# Mutating a minibinder against a Clostridium AIG2-like protein

A lone tryptophan, the only one in the target sequence, sits on a helix in a binding site that mixes charged helical residues with hydrophobic strand residues. The target is a gamma-glutamylcyclotransferase AIG2-like domain-containing protein from Clostridium, possibly one domain of it, and the design is a 92-residue minibinder. Every structure and binding effect described here is computed, not measured.

Target sequence: MVYFAYGSNLCLEQMKKRCPEAIPMISVHLDDYKLVYNKYADIIPCEGEKVYGAIYEISLNDLKNLDKYEEYSDLYEKIDLIVQDINGISYEAFAYVMNEKGDKTPDKRYLDIINKGYEDWGIIY

Starting design: NNKEKVKEIIKKLKEAIKEVDELVNSGVTAKEFRKKAKKLREKMPFLFAKSLSIAKTSPKYKEILEEVMNILRPLFVKLADAQIEKNQEEEQ

A model of the two together, with the target as the first chain:
Amino acid sequence: MVYFAYGSNLCLEQMKKRCPEAIPMISVHLDDYKLVYNKYADIIPCEGEKVYGAIYEISLNDLKNLDKYEEYSDLYEKIDLIVQDINGISYEAFAYVMNEKGDKTPDKRYLDIINKGYEDWGIIY
Amino acid sequence: NNKEKVKEIIKKLKEAIKEVDELVNSGVTAKEFRKKAKKLREKMPFLFAKSLSIAKTSPKYKEILEEVMNILRPLFVKLADAQIEKNQEEEQ
């Protein structure tokens, strides 16, 4: 199954620890969404905006690990979406989005991990 | 035609194996590693997607293209693991 990461799971080292069976594939973008922060990274619909991230091919064991880490159903829910790579290829993927919306400043340590992920994938906002 | 496309996929797969091995064994900086790895990550998923597309519509080539994809998966992982190691060396 294909997982779209747009937050700290872009960091290859962190993702390897959380999901040891995950296959890091390619950087992608999500059209008509905007990256926001409510303590943690979140995405909301926003016409004309883009969210940059990456996709991983993950196992069922990896999914169980992600669900536990994301506190699925308490903090995050899953949505299905379509992302595109630089070659214009579309991928069906799922992502985690926050159940409760807000505007809380993330910790510097959390942002540093996201920035490492941007470097790993060559993502430039 | 599919025969020619499959030959080209196999040729490019062999090139990708060599390029990943050369990059992993190179002494380049972490910054140069990330730059070269990005280009490889743009190439290898294209081979994967192309192989999947032909395998779905051509029973004759399904088995060989599934093997191409099975070879590509550990290449993605090998590239990422080497990048993690290179980044850790830079932090020291």
């Amino acid at each position: 199954m294909v997982y779209f990461a747009y937050g700290s799971n872009l960091c290859l080292e962190q993702m390897k620890k959380r999901c040891p069976e995950a296959i890091p594939m390619i950087s992608v973008h999500l059209d008509d969404y905007k990256l926001v922060y409510n303590k943690y990274a979140d995405i909301i619909p926003c016409e004309g905006e883009k969210v940059y991230g990456a996709i991983y091919e993950i196992s069922l064991n990896d999914l169980k690990n992600l669900d536990k880490y994301e506190e699925y159903s308490d903090l995050y829910e899953k949505i299905d979406l379509i992302v595109q790579d630089i070659n214009g290829i579309s991928y069906e993927a799922f992502a985690y989005v926050m159940n409760e919306k807000g505007d809380k400043t993330p910790d510097k340590r959390y942002l540093d991990i996201i920035n490492k992920g941007y470097e790993d994938w060559g993502i430039i906002y | 035609n599919n025969k020619e496309k499959v030959k080209e996929i196999i040729k490019k797969l062999k090139e990708a194996i060599k390029e990943v091995d050369e990059l992993v064994n190179s002494g380049v900086t972490a910054k140069e590693f990330r730059k070269k790895a990005k280009k490889l990550r743009e190439k290898m998923p294209f081979l994967f997607a192309k192989s999947l597309s032909i395998a779905k519509t051509s029973p004759k080539y399904k088995e060989i293209l599934e093997e191409v994809m099975n070879i590509l998966r550990p290449l993605f992982v090998k590239l990422a693991d080497a990048q993690i190691e290179k980044n850790q060396e830079e932090e020291q």

The binder's helix 2 rests against target Ile26, Ile86 and the stretch around that tryptophan, Trp121. Helix 3 covers target Leu12 and Ile23 through Met25, and forms salt bridges with Lys16, Glu57 and Lys116. Each variant is compared with the parent sequence, the best design so far, from which it is made.

## Arginine 41 to isoleucine and phenylalanine 48 to methionine

Changing arginine 41 to isoleucine and phenylalanine 48 to methionine is predicted to weaken binding greatly. On the parent's helix 2, Arg41 lies against target Trp121, while Phe48 grazes target Glu57. The variant cannot be placed reliably, so its contacts are unknown. A short, branched isoleucine may fail to reach the tryptophan, but either mutation could be responsible. Neither is kept.

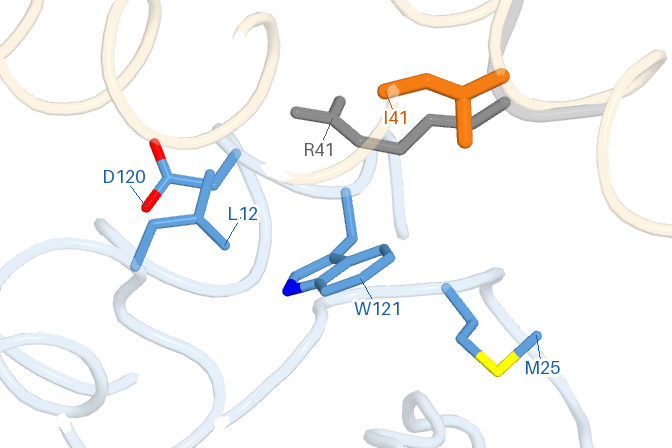
Arginine 41 to isoleucine, overlaid on the parent's pose, with the old side chain gray, the new one orange, and target Leu12, Met25, Asp120 and Trp121 blue. Here and below, any dashes link polar atoms that lie close in one sampled model; the text follows the consensus of the predictions, so the two can differ.

## Arginine 73 to lysine and aspartate 81 to tyrosine

With arginine 73 to lysine and aspartate 81 to tyrosine, both on helix 3, predicted affinity falls. Lys73 preserves the packing against target Ile23 and the salt bridge to Glu57. Tyr81 leans on target Lys16 and hydrogen-bonds to the Pro20 backbone, but gives up aspartate's salt bridge to Lys16. That lost charge pair seems the likelier cause, though the mutations are not separated. The parent stays.

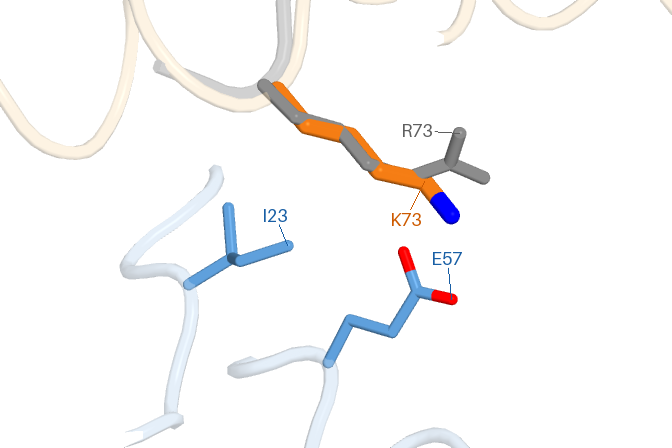
Arginine 73 to lysine, beside target Ile23 and Glu57.

## Isoleucine 84 to leucine

Mutating isoleucine 84 to leucine is expected to help. Both isomers reach from helix 3 to target Leu12, Glu13 and Lys16, so the visible differences lie elsewhere. Binder Arg34 gains a salt bridge to target Glu119, and binder Glu42 and Arg73 settle against target Ile26 and Glu57, respectively. Meanwhile, binder Arg41 leaves target Trp121, and binder Gln88 loses its hydrogen bond to target Glu13. Leucine's different branching may subtly reseat the binder. This variant becomes the parent sequence.

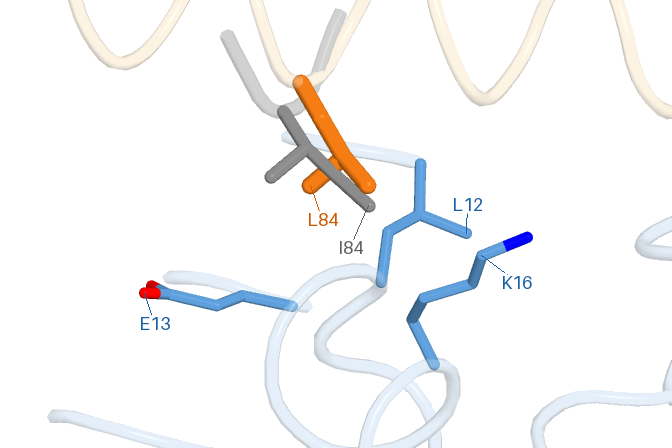
Isoleucine 84 to leucine, with target Leu12, Glu13 and Lys16.

## Proline 45 to leucine and glutamine 83 to asparagine

Predicted affinity falls steeply when proline 45 to leucine is paired with glutamine 83 to asparagine. In the parent, Pro45 on helix 2 touches target Ile26, while Gln83 on helix 3 meets target Leu12 and hydrogen-bonds to the Asp120 backbone. No dependable arrangement emerges for the variant. Asparagine, one carbon shorter, might miss that backbone, but the blame cannot be assigned. Both mutations are dropped.

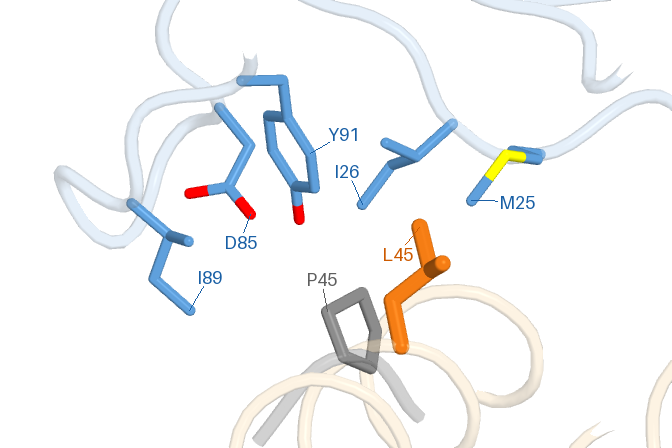
Proline 45 to leucine, near target Met25, Ile26, Asp85, Ile89 and Tyr91.

## Proline 45 to phenylalanine and leucine 84 to isoleucine

Together, proline 45 to phenylalanine and leucine 84 to isoleucine are predicted to strengthen binding. Where proline reaches only target Ile26, Phe45 spreads across Met25, Ile26, Ile55 and Tyr91, plausibly burying this hydrophobic strand surface. Ile84 keeps leucine's neighbors. Among other shifts, binder Phe76 meets target Pro24 and binder Gln88 regains its hydrogen bond, while binder Arg34 loses its salt bridge.

This variant becomes the parent sequence. Because position 84 has reverted, it differs from the starting design only by Phe45, which therefore accounts for the predicted gain over the start.

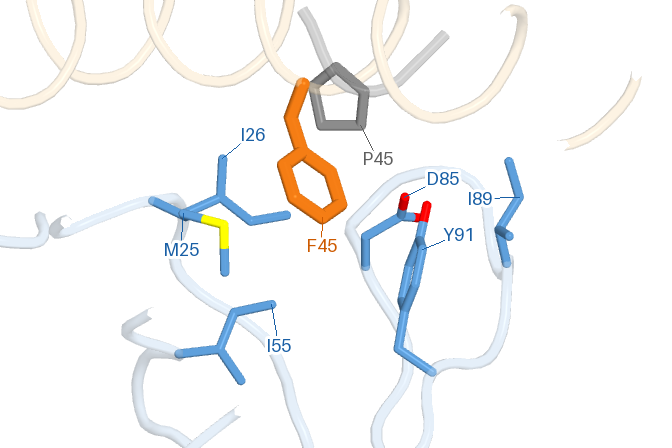
Proline 45 to phenylalanine, with target Met25, Ile26, Ile55, Asp85, Ile89 and Tyr91.

## Asparagine 2 to aspartate

Changing asparagine 2 to aspartate leaves predicted affinity about the same. Neither residue makes lasting contact with the target from this spot on helix 1, so the new charge presumably has no partner there. The parent is retained.

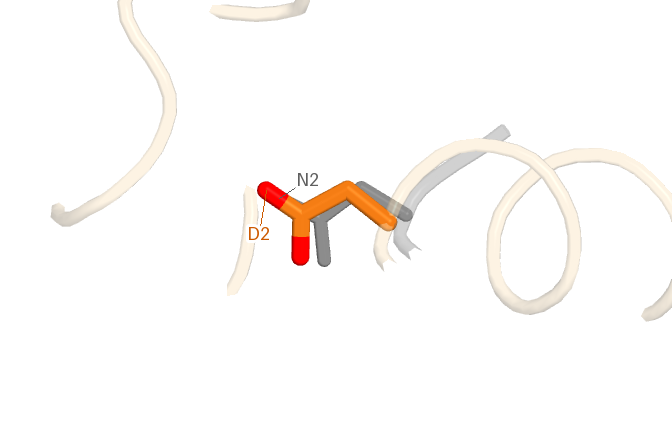
Asparagine 2 to aspartate, with no target residue close enough to draw.

## Phenylalanine 76 to tryptophan

Phenylalanine 76 to tryptophan is expected to make little difference. Either ring on helix 3 covers target Ile23, Pro24 and Met25, and tryptophan adds a hydrogen bond to the Met25 backbone. However, binder Val77 and Ala80 lose their packing against target Ile23 and Leu12, respectively. The larger ring may cost its neighbors as much as it gains. Phe76 stays.

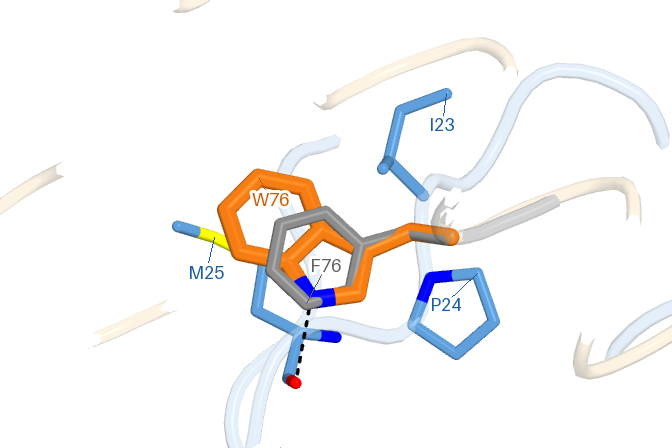
Phenylalanine 76 to tryptophan, beside target Ile23, Pro24 and Met25.

## Asparagine 2 to aspartate and leucine 40 to isoleucine

Predicted affinity holds steady with asparagine 2 to aspartate plus leucine 40 to isoleucine. These positions, on helices 1 and 2, have no stable target contact before or after, which probably explains the indifference. Neither mutation is carried forward.

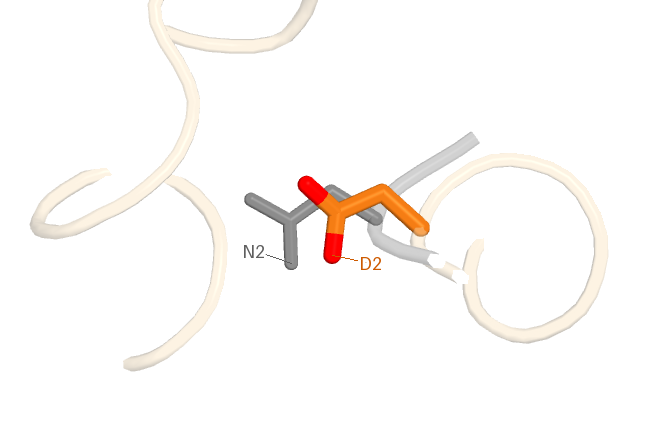
Asparagine 2 to aspartate in this variant, with no target residue within drawing range.

## Lysine 36 to arginine and phenylalanine 46 to alanine

Combining lysine 36 to arginine with phenylalanine 46 to alanine, both on helix 2, is expected neither to help nor to hurt. Position 36 does not engage the target in either form. Phe46 only brushes target Asn87, so trimming its ring apparently sacrifices little. The parent is unchanged.

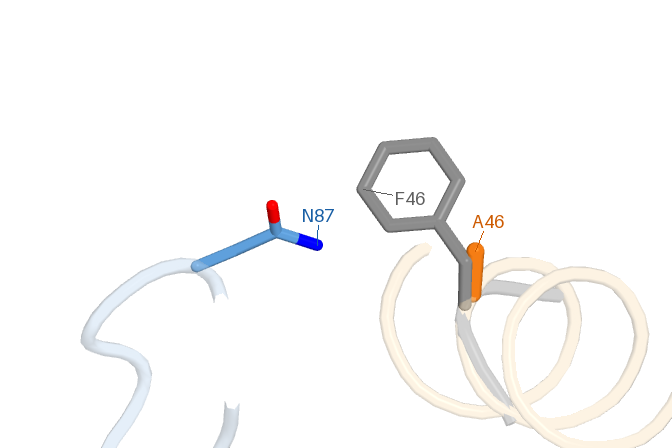
Phenylalanine 46 to alanine, near target Asn87.

## Lysine 38 to tryptophan

Mutating lysine 38 to tryptophan has no clear effect on predicted binding. Lys38 on helix 2 hydrogen-bonds to the backbone of target Gly122. Tryptophan instead bonds to the backbones of target Glu119 and Asp120 and lies against Trp121 and Gly122, while binder Arg34 regains its salt bridge to Glu119. The contacts do not explain why this brings no benefit. Lys38 remains.

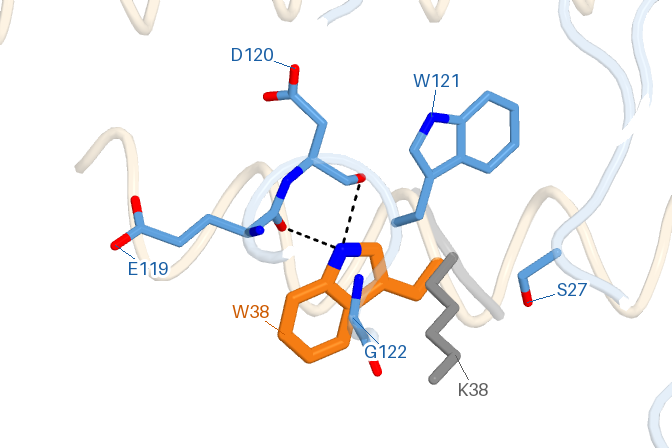
Lysine 38 to tryptophan, with target Ser27, Glu119, Asp120, Trp121 and Gly122.

## Alanine 49 to valine

After alanine 49 to valine, predicted affinity is essentially level. Alanine on helix 2 just reaches target Ile89 and Tyr91, whereas valine rests against Tyr91. The added hydrophobic contact may be too small to matter, and the mutation is not kept.

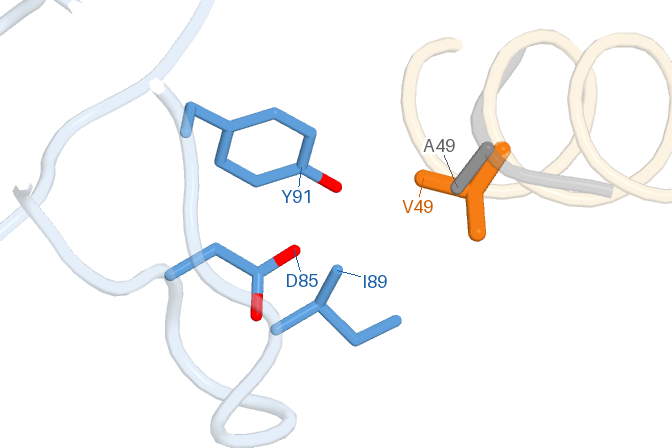
Alanine 49 to valine, beside target Asp85, Ile89 and Tyr91.

## Aspartate 81 to glutamine

Aspartate 81 to glutamine is expected to hurt. The salt bridge to target Lys16 gives way to a glancing contact, and binder Phe76 slips off target Pro24. A neutral amide cannot offset lysine's positive charge as a carboxylate does. Taken with the earlier Tyr81 variant, this single mutation suggests that the negative charge matters. Asp81 is retained.

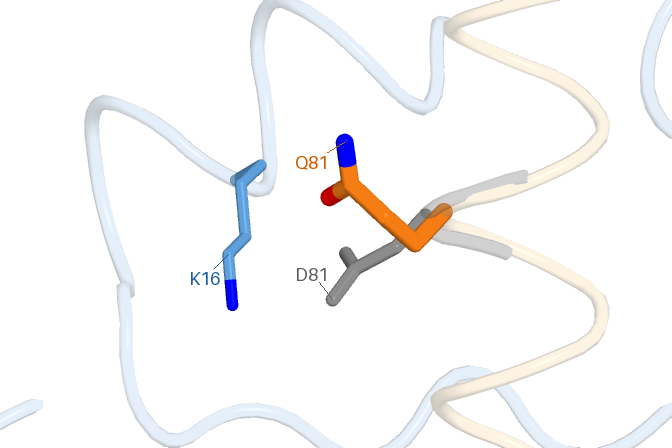
Aspartate 81 to glutamine, next to target Lys16.

## Isoleucine 84 to tyrosine

Changing isoleucine 84 to tyrosine is predicted to weaken binding severely. Ile84 nestles among target Leu12, Glu13 and Lys16, but the variant has no trustworthy placement. Since both isoleucine and leucine fit, tyrosine's long, rigid ring is probably too bulky for the space against this target helix. The parent stands.

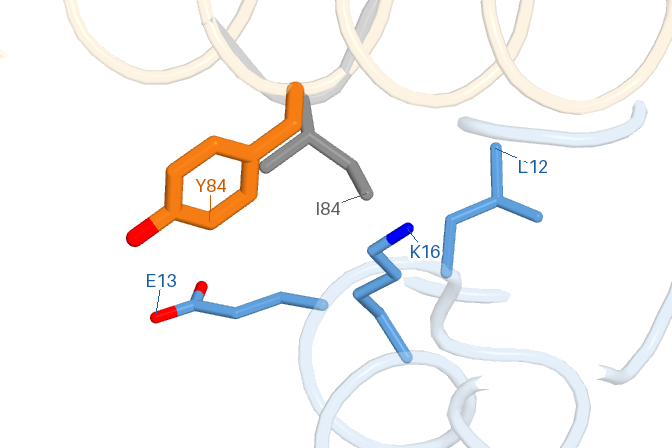
Isoleucine 84 to tyrosine, with target Leu12, Glu13 and Lys16.

## Glutamate 42 to phenylalanine

With glutamate 42 to phenylalanine, predicted affinity scarcely moves. Glu42 on helix 2 touches target Ile86. The ring extends that contact to target Ile26 and Asn87, and binder Phe48 meets target Met25. Ile86 and Asn87 lie in a loop, where extra packing may be worth little. Glu42 stays.

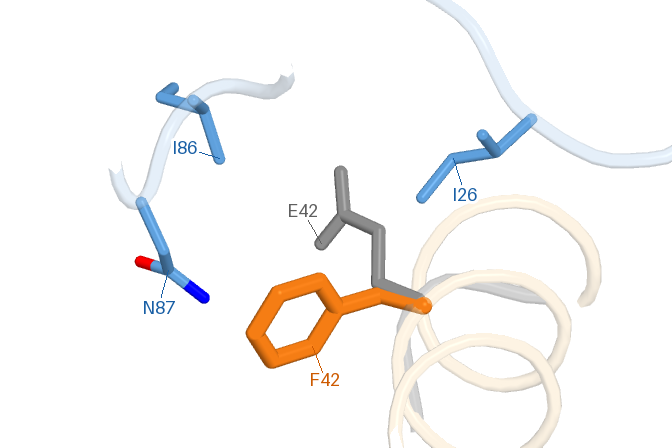
Glutamate 42 to phenylalanine, near target Ile26, Ile86 and Asn87.

## Lysine 12 to glutamine and phenylalanine 45 to lysine

Lysine 12 to glutamine together with phenylalanine 45 to lysine is predicted to weaken binding. Binder position 12, on helix 1, has no persistent target contact either way. Lys45 still lies along target Met25, Ile26 and Tyr91 but loses Ile55, while binder Phe46 and Phe48 pick up target Ile89 and Met25, respectively. Putting a charged, flexible chain on a hydrophobic patch is the likelier cause, although it is not tested alone. Both mutations are discarded.

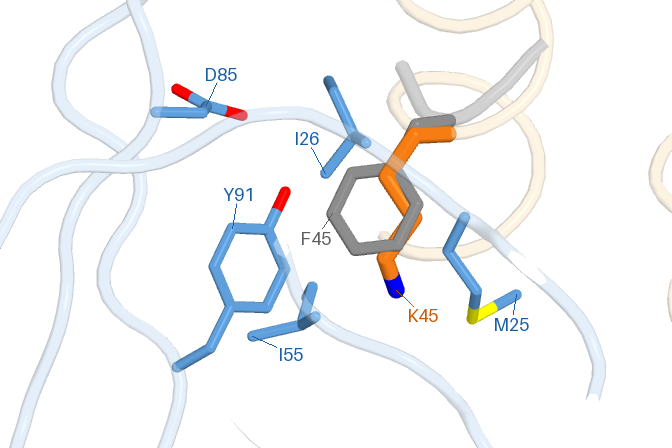
Phenylalanine 45 to lysine, with target Met25, Ile26, Ile55, Asp85 and Tyr91.

## Phenylalanine 45 to tyrosine

For phenylalanine 45 to tyrosine, the predicted effect is neutral. Tyrosine covers the same target residues, Met25, Ile26, Ile55 and Tyr91, suggesting that the ring matters and the hydroxyl is merely tolerated. Binder Phe46 and Phe48 gain some packing, while binder Glu42 and Phe76 lose some. The parent keeps Phe45.

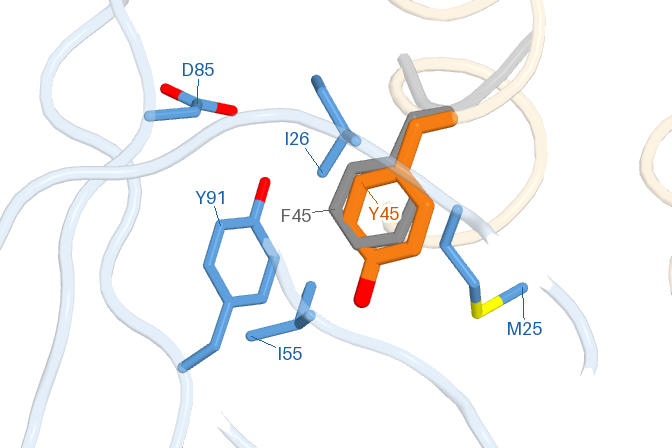
Phenylalanine 45 to tyrosine, with target Met25, Ile26, Ile55, Asp85 and Tyr91.

## The final design and what the target wants

The best design overall is the starting sequence with proline 45 to phenylalanine. Its predicted affinity is far higher than at the start, and its interface is modelled with confidence.

Final design: NNKEKVKEIIKKLKEAIKEVDELVNSGVTAKEFRKKAKKLREKMFFLFAKSLSIAKTSPKYKEILEEVMNILRPLFVKLADAQIEKNQEEEQ

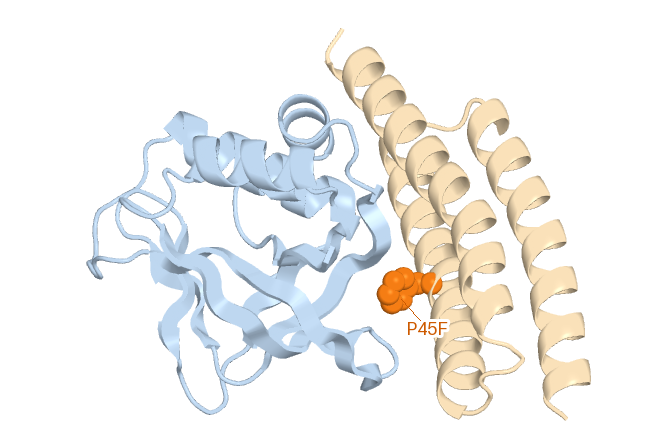
The whole final complex, with the target pale blue, the binder pale orange and the changed side chain, Phe45, as orange spheres.

The predictions favor an aromatic ring, phenylalanine or tyrosine, at binder position 45, over target Met25, Ile26, Ile55 and Tyr91. On helix 3 they favor aspartate at 81, opposite target Lys16, and a medium-sized aliphatic side chain at 84. Leucine there is expected to help in the starting design, but is untested alongside Phe45. Position 76 accepts phenylalanine or tryptophan over target Ile23 through Met25.

The predictions argue against tyrosine at 84, against removing the charge at 81, and probably against lysine at 45. They also warn against isoleucine 41 with methionine 48, and leucine 45 with asparagine 83, without singling out either member of each pair. Extra contacts from binder positions 38, 42 and 49 bring no clear predicted gain. What the predictions favor most is covering the target's hydrophobic strands with a ring while preserving the charge pairing and close fit of helix 3.